User: What surface does this 63-residue minibinder cover on its target, the flavin prenyltransferase UbiX from Euryarchaeota?

Target: MTDRVIVGVTGATGQAYAVSALELLDRTDVDVHLIVSDAARVTLRQETDYAVGDLLELGDTVHDIDNIGAKTASGSFRTAGMLITPCSMKTLAAIAHGYSGNLITRSADVTLKERRPLVLMPRESPFNRIHLENMLTVTDAGGIVVPPFPSFYQRPDSVEEMVDTTMKRALSQLGVDLEHDEWDGVGA

Starting binder: SSEITIEIELDGGKKLELDFSNKKSSEKFASILKEIFKENGKKNVEVEKDEDGFIFIKKKKEQ

The predicted pose of the binder on its target:
Amino acid sequence: MTDRVIVGVTGATGQAYAVSALELLDRTDVDVHLIVSDAARVTLRQETDYAVGDLLELGDTVHDIDNIGAKTASGSFRTAGMLITPCSMKTLAAIAHGYSGNLITRSADVTLKERRPLVLMPRESPFNRIHLENMLTVTDAGGIVVPPFPSFYQRPDSVEEMVDTTMKRALSQLGVDLEHDEWDGVGA
Amino acid sequence: SSEITIEIELDGGKKLELDFSNKKSSEKFASILKEIFKENGKKNVEVEKDEDGFIFIKKKKEQ
Repeated sequence: MTDRVIVGVTGATGQAYAVSALELLDRTDVDVHLIVSDAARVTLRQETDYAVGDLLELGDTVHDIDNIGAKTASGSFRTAGMLITPCSMKTLAAIAHGYSGNLITRSADVTLKERRPLVLMPRESPFNRIHLENMLTVTDAGGIVVPPFPSFYQRPDSVEEMVDTTMKRALSQLGVDLEHDEWDGVGA
Repeated sequence: SSEITIEIELDGGKKLELDFSNKKSSEKFASILKEIFKENGKKNVEVEKDEDGFIFIKKKKEQ
């Protein structure tokens, strides 16, 4: 059973994916270490009804993006891995090229170094060749790239259902198993 | 809505739009990624698509 994860939220579109991930994790006993970039704070207000403080309350511990001395920057701080959702193209490039200039990218670097799962959900439109090659580079380093393209095989009843289904699949890469839960209880 | 679409910029500035309400769009995106990986000589990376159409880009399991 997964005991602890790091969640990074960056300024890409798709902040609903971050909200979904954190709300799903809040239903569990998982110890959530949350890092929210300055850009994500802006995009969250633009895209959702969440105040930044409401999002931060879903984290068990919130670390300042500029605190490179935080526990998540140390390999001795054991985690089951890290999820970055949404993952901006800036953050993807930084991780792909080893530029660990903030706590999200430094925590990702530690996660890769310790061979723990690093799950990235890059969001951009359009993706260009540089973006796709950066995804390849992170994957070659041991990362798991899950672009947020939810399946429509069963034609979801709402955008929220689509997002939640996608996030359950991404979280499963960290050993968080929500697929057997009554998922229609998420909004209760 | 924009949550279900992606654009990929092709050579010459032409954009390809993929609407993931269509299962064939997942297959096309996976095919594009596999082609780029092949061009870069990366044999240890795979694009998995599960039965529900979710795409995972991972290192191949060691044989």

Model: It covers a target loop around F127, a helix bearing L132, L136 and D140, a strand around V145, the following loop with F149, and a helix carrying R169. Hydrophobic side chains lie among charged ones, with backbone available for strand pairing. All structures and outcomes here are model predictions, untested by experiment.

User: Would a binder with K15->R and K59->Y bind less well than the starting design?

Model: Yes, it is predicted to bind less well. Binder K15 only grazes target P126, while K59 rests against target D140. Tyrosine removes a positive charge beside that acid, which may matter, but the mutant has no reliable pose to check. Both mutations are dropped.

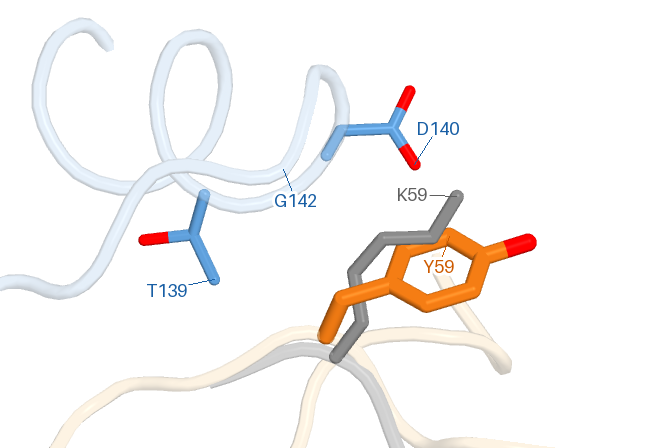
Binder K59->Y near target T139, D140 and G142, with the old side chain gray, the new one orange and target residues blue. Each close-up shows one of several predicted models, with close polar atoms joined by dashes; the text goes by what most predictions agree on, which may be fewer bonds.

User: Does the mutant with E3->I, I8->L and F29->M gain binding?

Model: No, it is predicted to lose a great deal. Binder E3 and I8 make only glancing contact, but F29, on the first helix, packs against target F127, L132, P147 and F149. Flexible methionine may fill that hydrophobic patch less well than a ring, though no dependable pose emerges and the three effects cannot be separated.

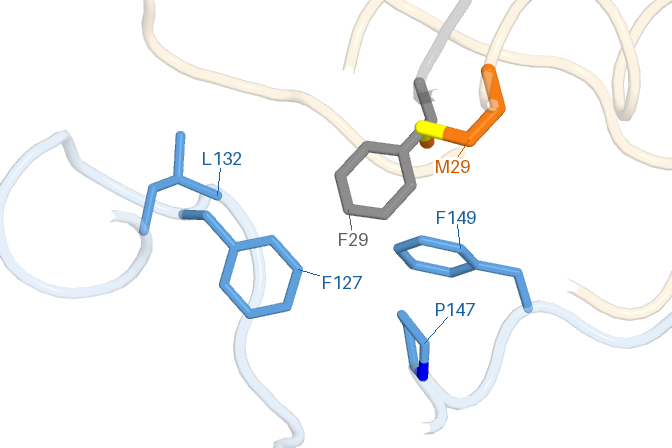
Binder F29->M with target F127, L132, P147 and F149.

User: Is E7->D with I36->Q and D50->P better, worse or a tie?

Model: Much worse, by prediction, and without a trustworthy pose. Binder E7 pairs its backbone with target F127, I36 covers target L132, and D50 forms a salt bridge with target R169. Aspartate suits strands poorly, glutamine is polar and proline cannot make that bridge, so any could contribute.

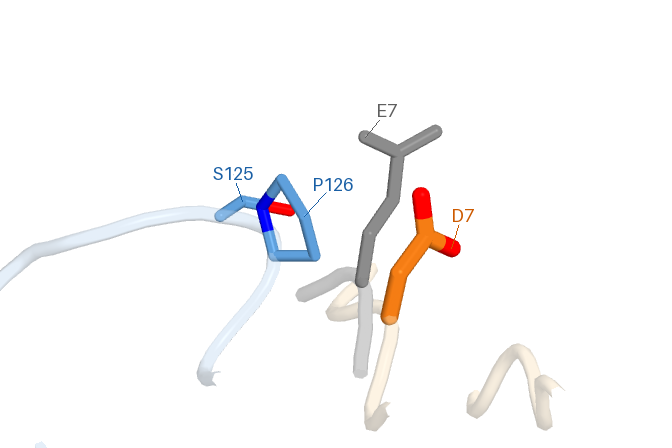
Binder E7->D beside target S125 and P126.

User: Would F29->L with D52->K outcompete the best design so far?

Model: No, it is expected to lose. The binder again gives up the F29 ring, and the D52 loop trades a salt bridge with target R169 for a potentially repelling charge. The complex is too uncertain to show which matters.

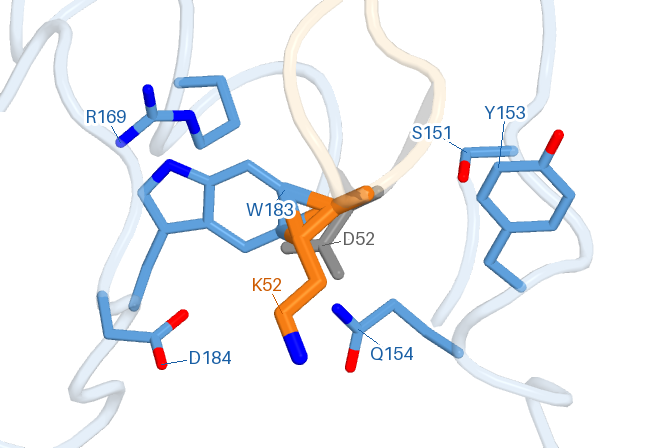
Binder D52->K near target S151, Y153 and R169.

User: What do I4->V and I57->A do to complex formation?

Model: They are predicted to disfavour it. Binder I4 touches target F152 and M162, while I57, on the fourth strand, lies against target T139 and pairs with V145. Both mutations trim hydrophobic surface, a possible cost, but no credible pose confirms it.

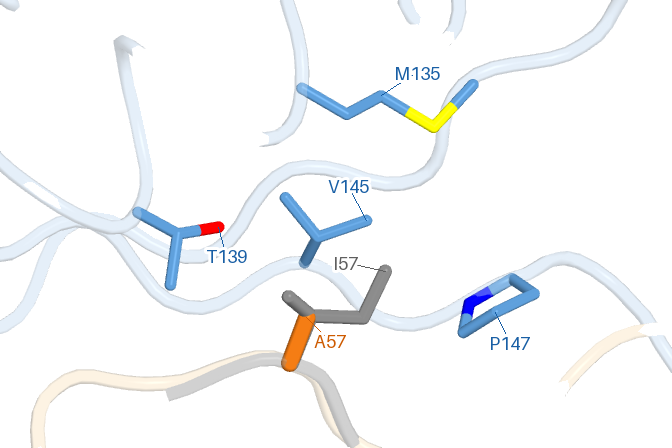
Binder I57->A with target M135, T139, V145 and P147.

User: How do K23->Q, L33->F and F54->W change affinity?

Model: They lower predicted affinity sharply. Binder K23 contacts target Y153, L33 meets target L132, and F54 sits against target S151, T165, T166 and R169. Two larger side chains might crowd the interface, although the mutant's placement is unresolved.

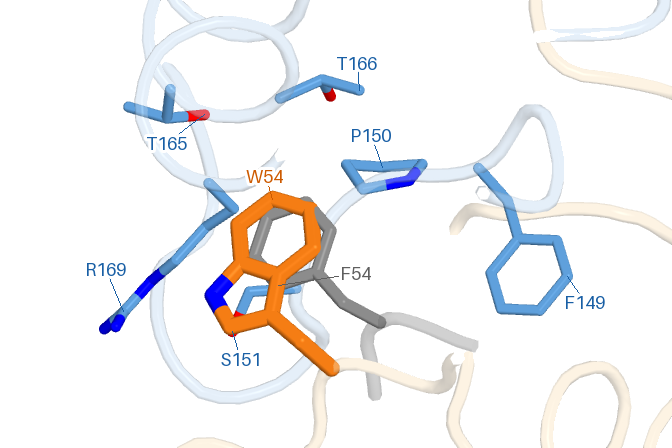
Binder F54->W among target S151, T165, T166 and R169.

User: Would K15->I with D52->G bind less well than the best design so far?

Model: No, the prediction is about level. Binder I15 now packs against target P126. G52 loses the salt bridge to target R169 but keeps its backbone hydrogen bond to S151. Either that bridge is dispensable or new packing offsets it. The starting design stays.

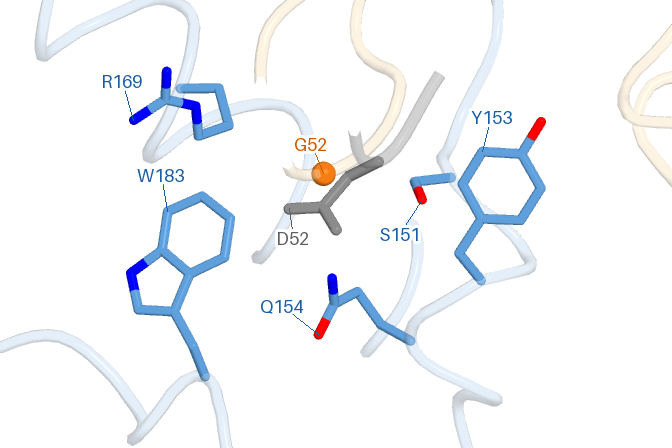
Binder D52->G near target S151, Y153 and R169.

User: Do K42->I and I55->V gain binding?

Model: No, they bring a large predicted loss, with no settled pose. Binder K42 lies on target L136 and forms a salt bridge with D140, which isoleucine cannot do. I55 only brushes target V145, V146 and P147, yet shortening it could affect the binder's own core.

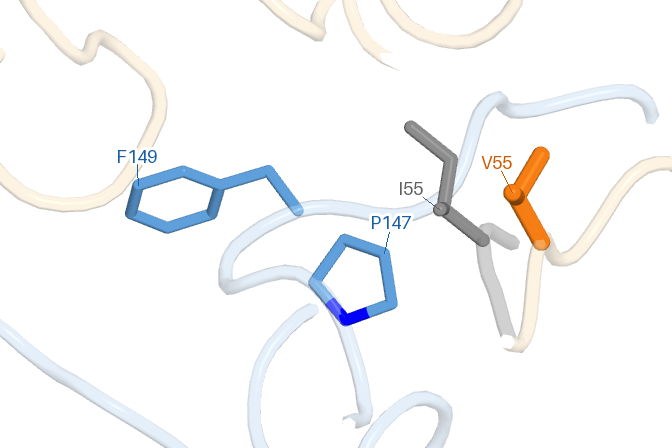
Binder I55->V near target P147 and F149.

User: Better, worse or tie for I8->L with D50->E?

Model: Far worse in the model. Binder I8 skims target P126, F127 and L132, and D50 pairs with target R169. Both mutations preserve chemistry while changing shape or reach. With no reliable new pose, the contacts do not explain so large a drop.

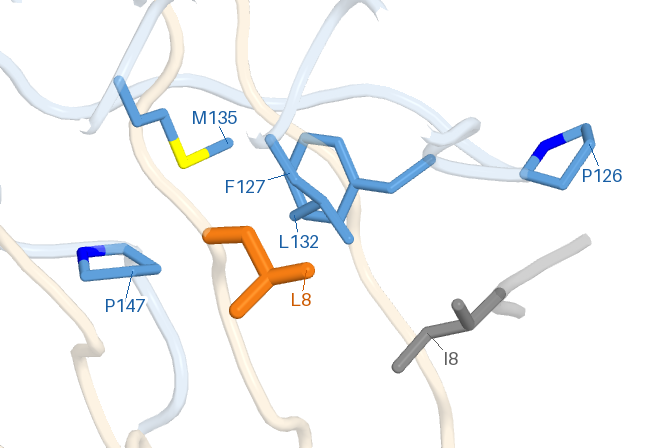
Binder I8->L near target P126, F127 and L132, with the mutant laid onto the earlier design's pose.

User: Would E7->Q with F20->S outcompete the best design so far?

Model: Yes, it is predicted to. Binder Q7 keeps the backbone bonds to target S125 and F127 and the packing on P126. S20 largely vacates target F149, while binder L18 and S25 now contact that ring and F29 reaches target M135. This repacking may outweigh a few contacts lost elsewhere, though neither mutation is isolated. Both are carried forward.

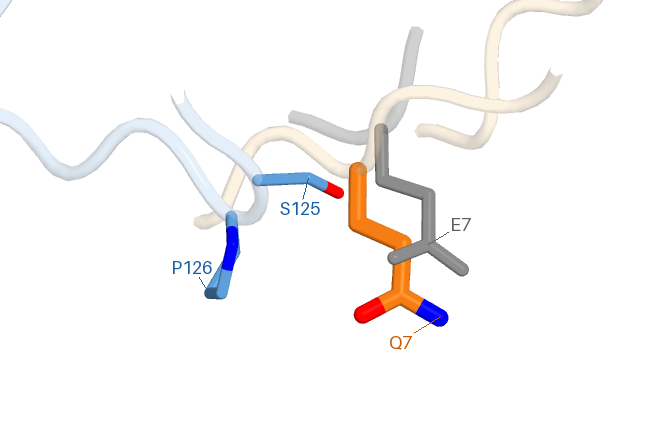
Binder E7->Q beside target S125 and P126.

User: How would I8->P with L33->F affect formation of the complex?

Model: The model disfavours it. Binder F33 touches the same target L132, M135 and L136 as leucine does, but P8 makes no lasting contact. The pose shifts, and binder Q7 and E9 lose backbone bonds to target S125 and F127, respectively. Proline lacks an amide hydrogen and plausibly distorts this strand. The previous design stays.

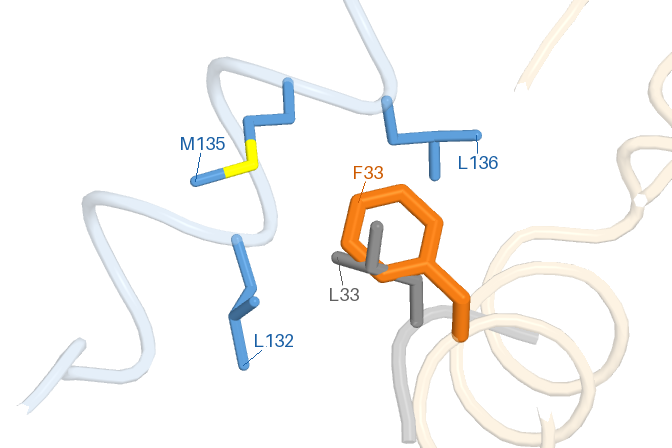
Binder L33->F against target L132, M135 and L136.

User: What happens to affinity with S21->R and N40->K?

Model: Predicted affinity rises. Binder position 21 just grazes target F152 either way. N40, on the first helix, hardly reaches target E133, whereas K40 forms a salt bridge with it. Binder K42 also bridges to target D140, while D52 loses its bridge to target R169. Charge pairing along the target helix is a likely explanation, and both mutations join the best design so far.

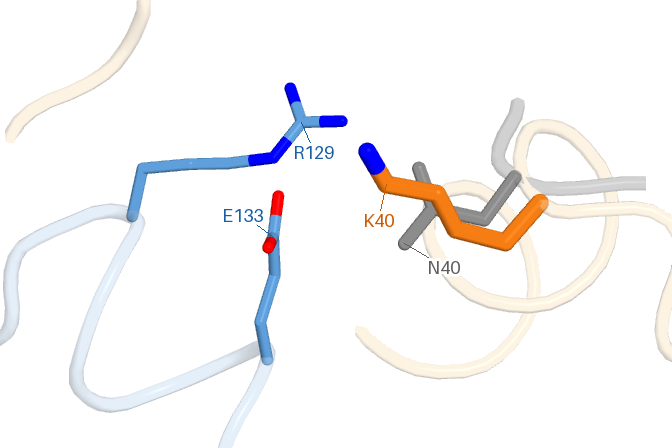
Binder N40->K near target R129 and E133.

User: Would E9->I with K23->P bind less well than that design?

Model: No, it is expected to bind about as well. Binder I9 packs on target P126 instead of N128 and retains the backbone bond to F127, which may matter more than the side chain. P23 gives up contact with target F152 at no evident net cost. Neither mutation is kept.

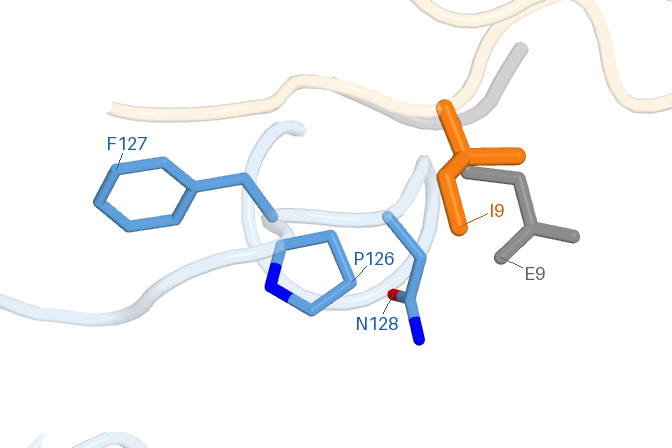
Binder E9->I beside target P126, F127 and N128.

User: Do I8->V and F54->Y amount to a gain in binding?

Model: No, the predicted effect is neutral. Binder V8 still packs against target F127 and, like isoleucine, has the branched shape that suits strands. Y54 adds target Y153 and T166 to the ring's neighbours without improving the outcome. The best design so far is unchanged.

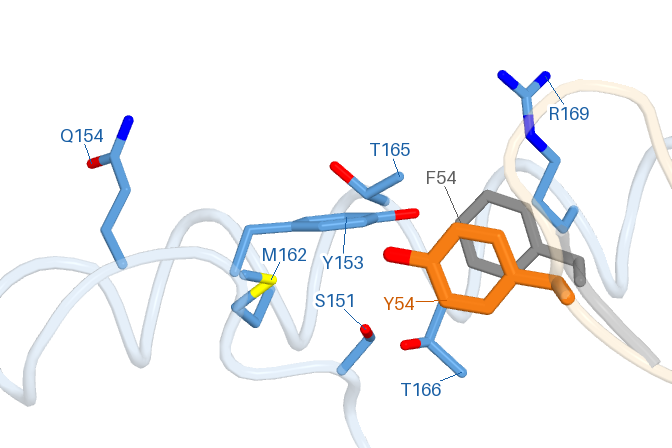
Binder F54->Y among target S151, Y153, T165, T166 and R169.

User: Is F37->N with D50->L better, worse or tied?

Model: It is predicted to be worse. Binder N37 loses contact with target D140 and places a polar amide against hydrophobic L136. L50 touches target R169 without a salt bridge, although binder D52 regains one. Binder Q7 and I8 also lose contacts with target S125 and F127. Either mutation could be responsible, and both are dropped.

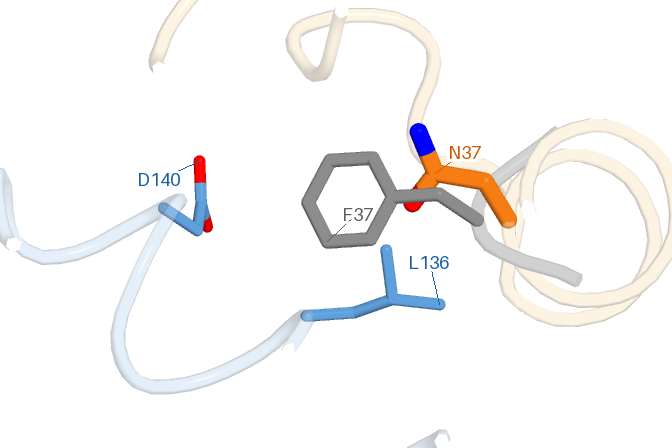
Binder F37->N by target L136 and D140.

User: Would S1->E with E3->H outcompete the best design so far?

Model: Plausibly not; the predictions are evenly matched. Faint contact with target R123 passes from binder position 3 to position 1, following the glutamate. This terminus seems too loosely engaged to matter much, and neither mutation is kept.

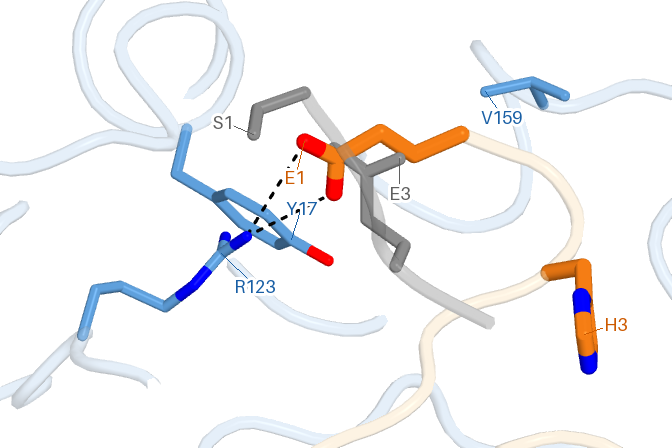
Binder S1->E and E3->H near target Y17, R123 and V159, with the old binder laid onto the new pose.

User: What do I6->Q, F37->L and I57->Q do to complex formation?

Model: They are predicted to favour it. Binder Q6 keeps contact with target F127 and F149 and adds a hydrogen bond to the backbone of target E124. L37 remains a hydrophobic partner for target L136. The pose shifts: Q57 retains only slight contact, and binder F56 takes over its backbone pairing with target V145. Binder S20 also bonds to the backbone of target P150, while Q7 loses its bond to target S125. The gain may come from this rearrangement, so no single mutation earns the credit. All three are carried forward.

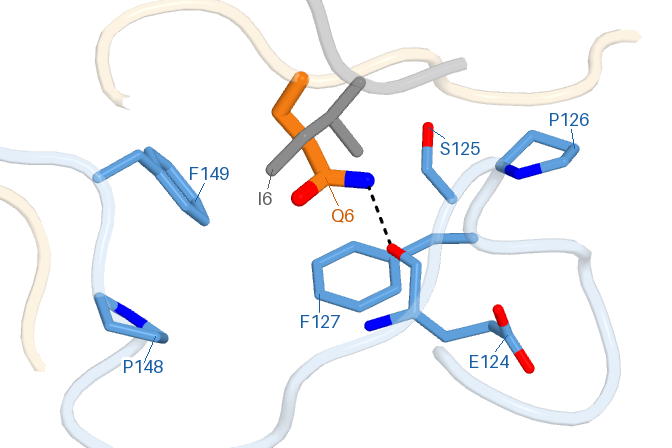
Binder I6->Q near target E124, F127 and F149.

User: Which design is best overall?

Model: This last mutant, which has a confidently modelled interface and is predicted to bind far better than the start. It carries I6->Q, E7->Q, F20->S, S21->R, F37->L, N40->K and I57->Q.

Final binder: SSEITQQIELDGGKKLELDSRNKKSSEKFASILKEILKEKGKKNVEVEKDEDGFIFQKKKKEQ

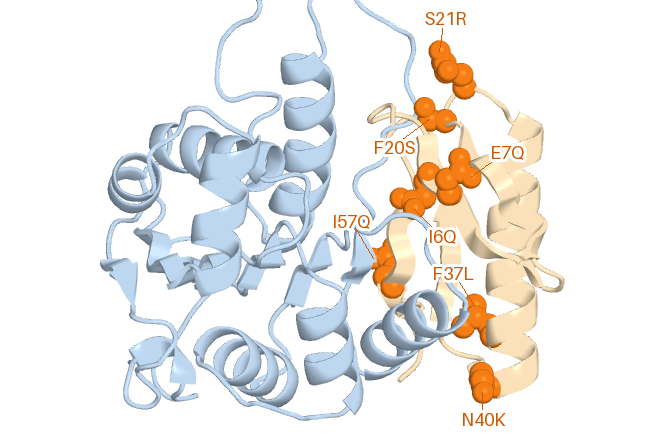
The whole final complex, with the target pale blue, the binder pale orange and side chains that differ from the start as orange spheres.

User: What does this target want from a binder?

Model: The predictions favour backbone pairing at two places, binder Q7 and E9 with target F127, and binder F56 with target V145. Between them they favour hydrophobic cover: binder F29, L33, I36 and L37 over target L132 and L136, F56 against target M135 and P147, and L18, F29 and F54 around target F149.

At the edges, the favoured design offers lysines at binder 40 and 42 to target E133 and D140, and acids at binder 39 and 50 to target R129 and R169. Glutamine at binder 6 and serine at 20 bond to target backbone.

The predictions caution against proline or leucine at binder 8, losing the ring at 29, phenylalanine at 33, polar residues at 36 or 37, and replacing K42 or D50. Each of these appears only alongside other mutations, so the warnings are inferences.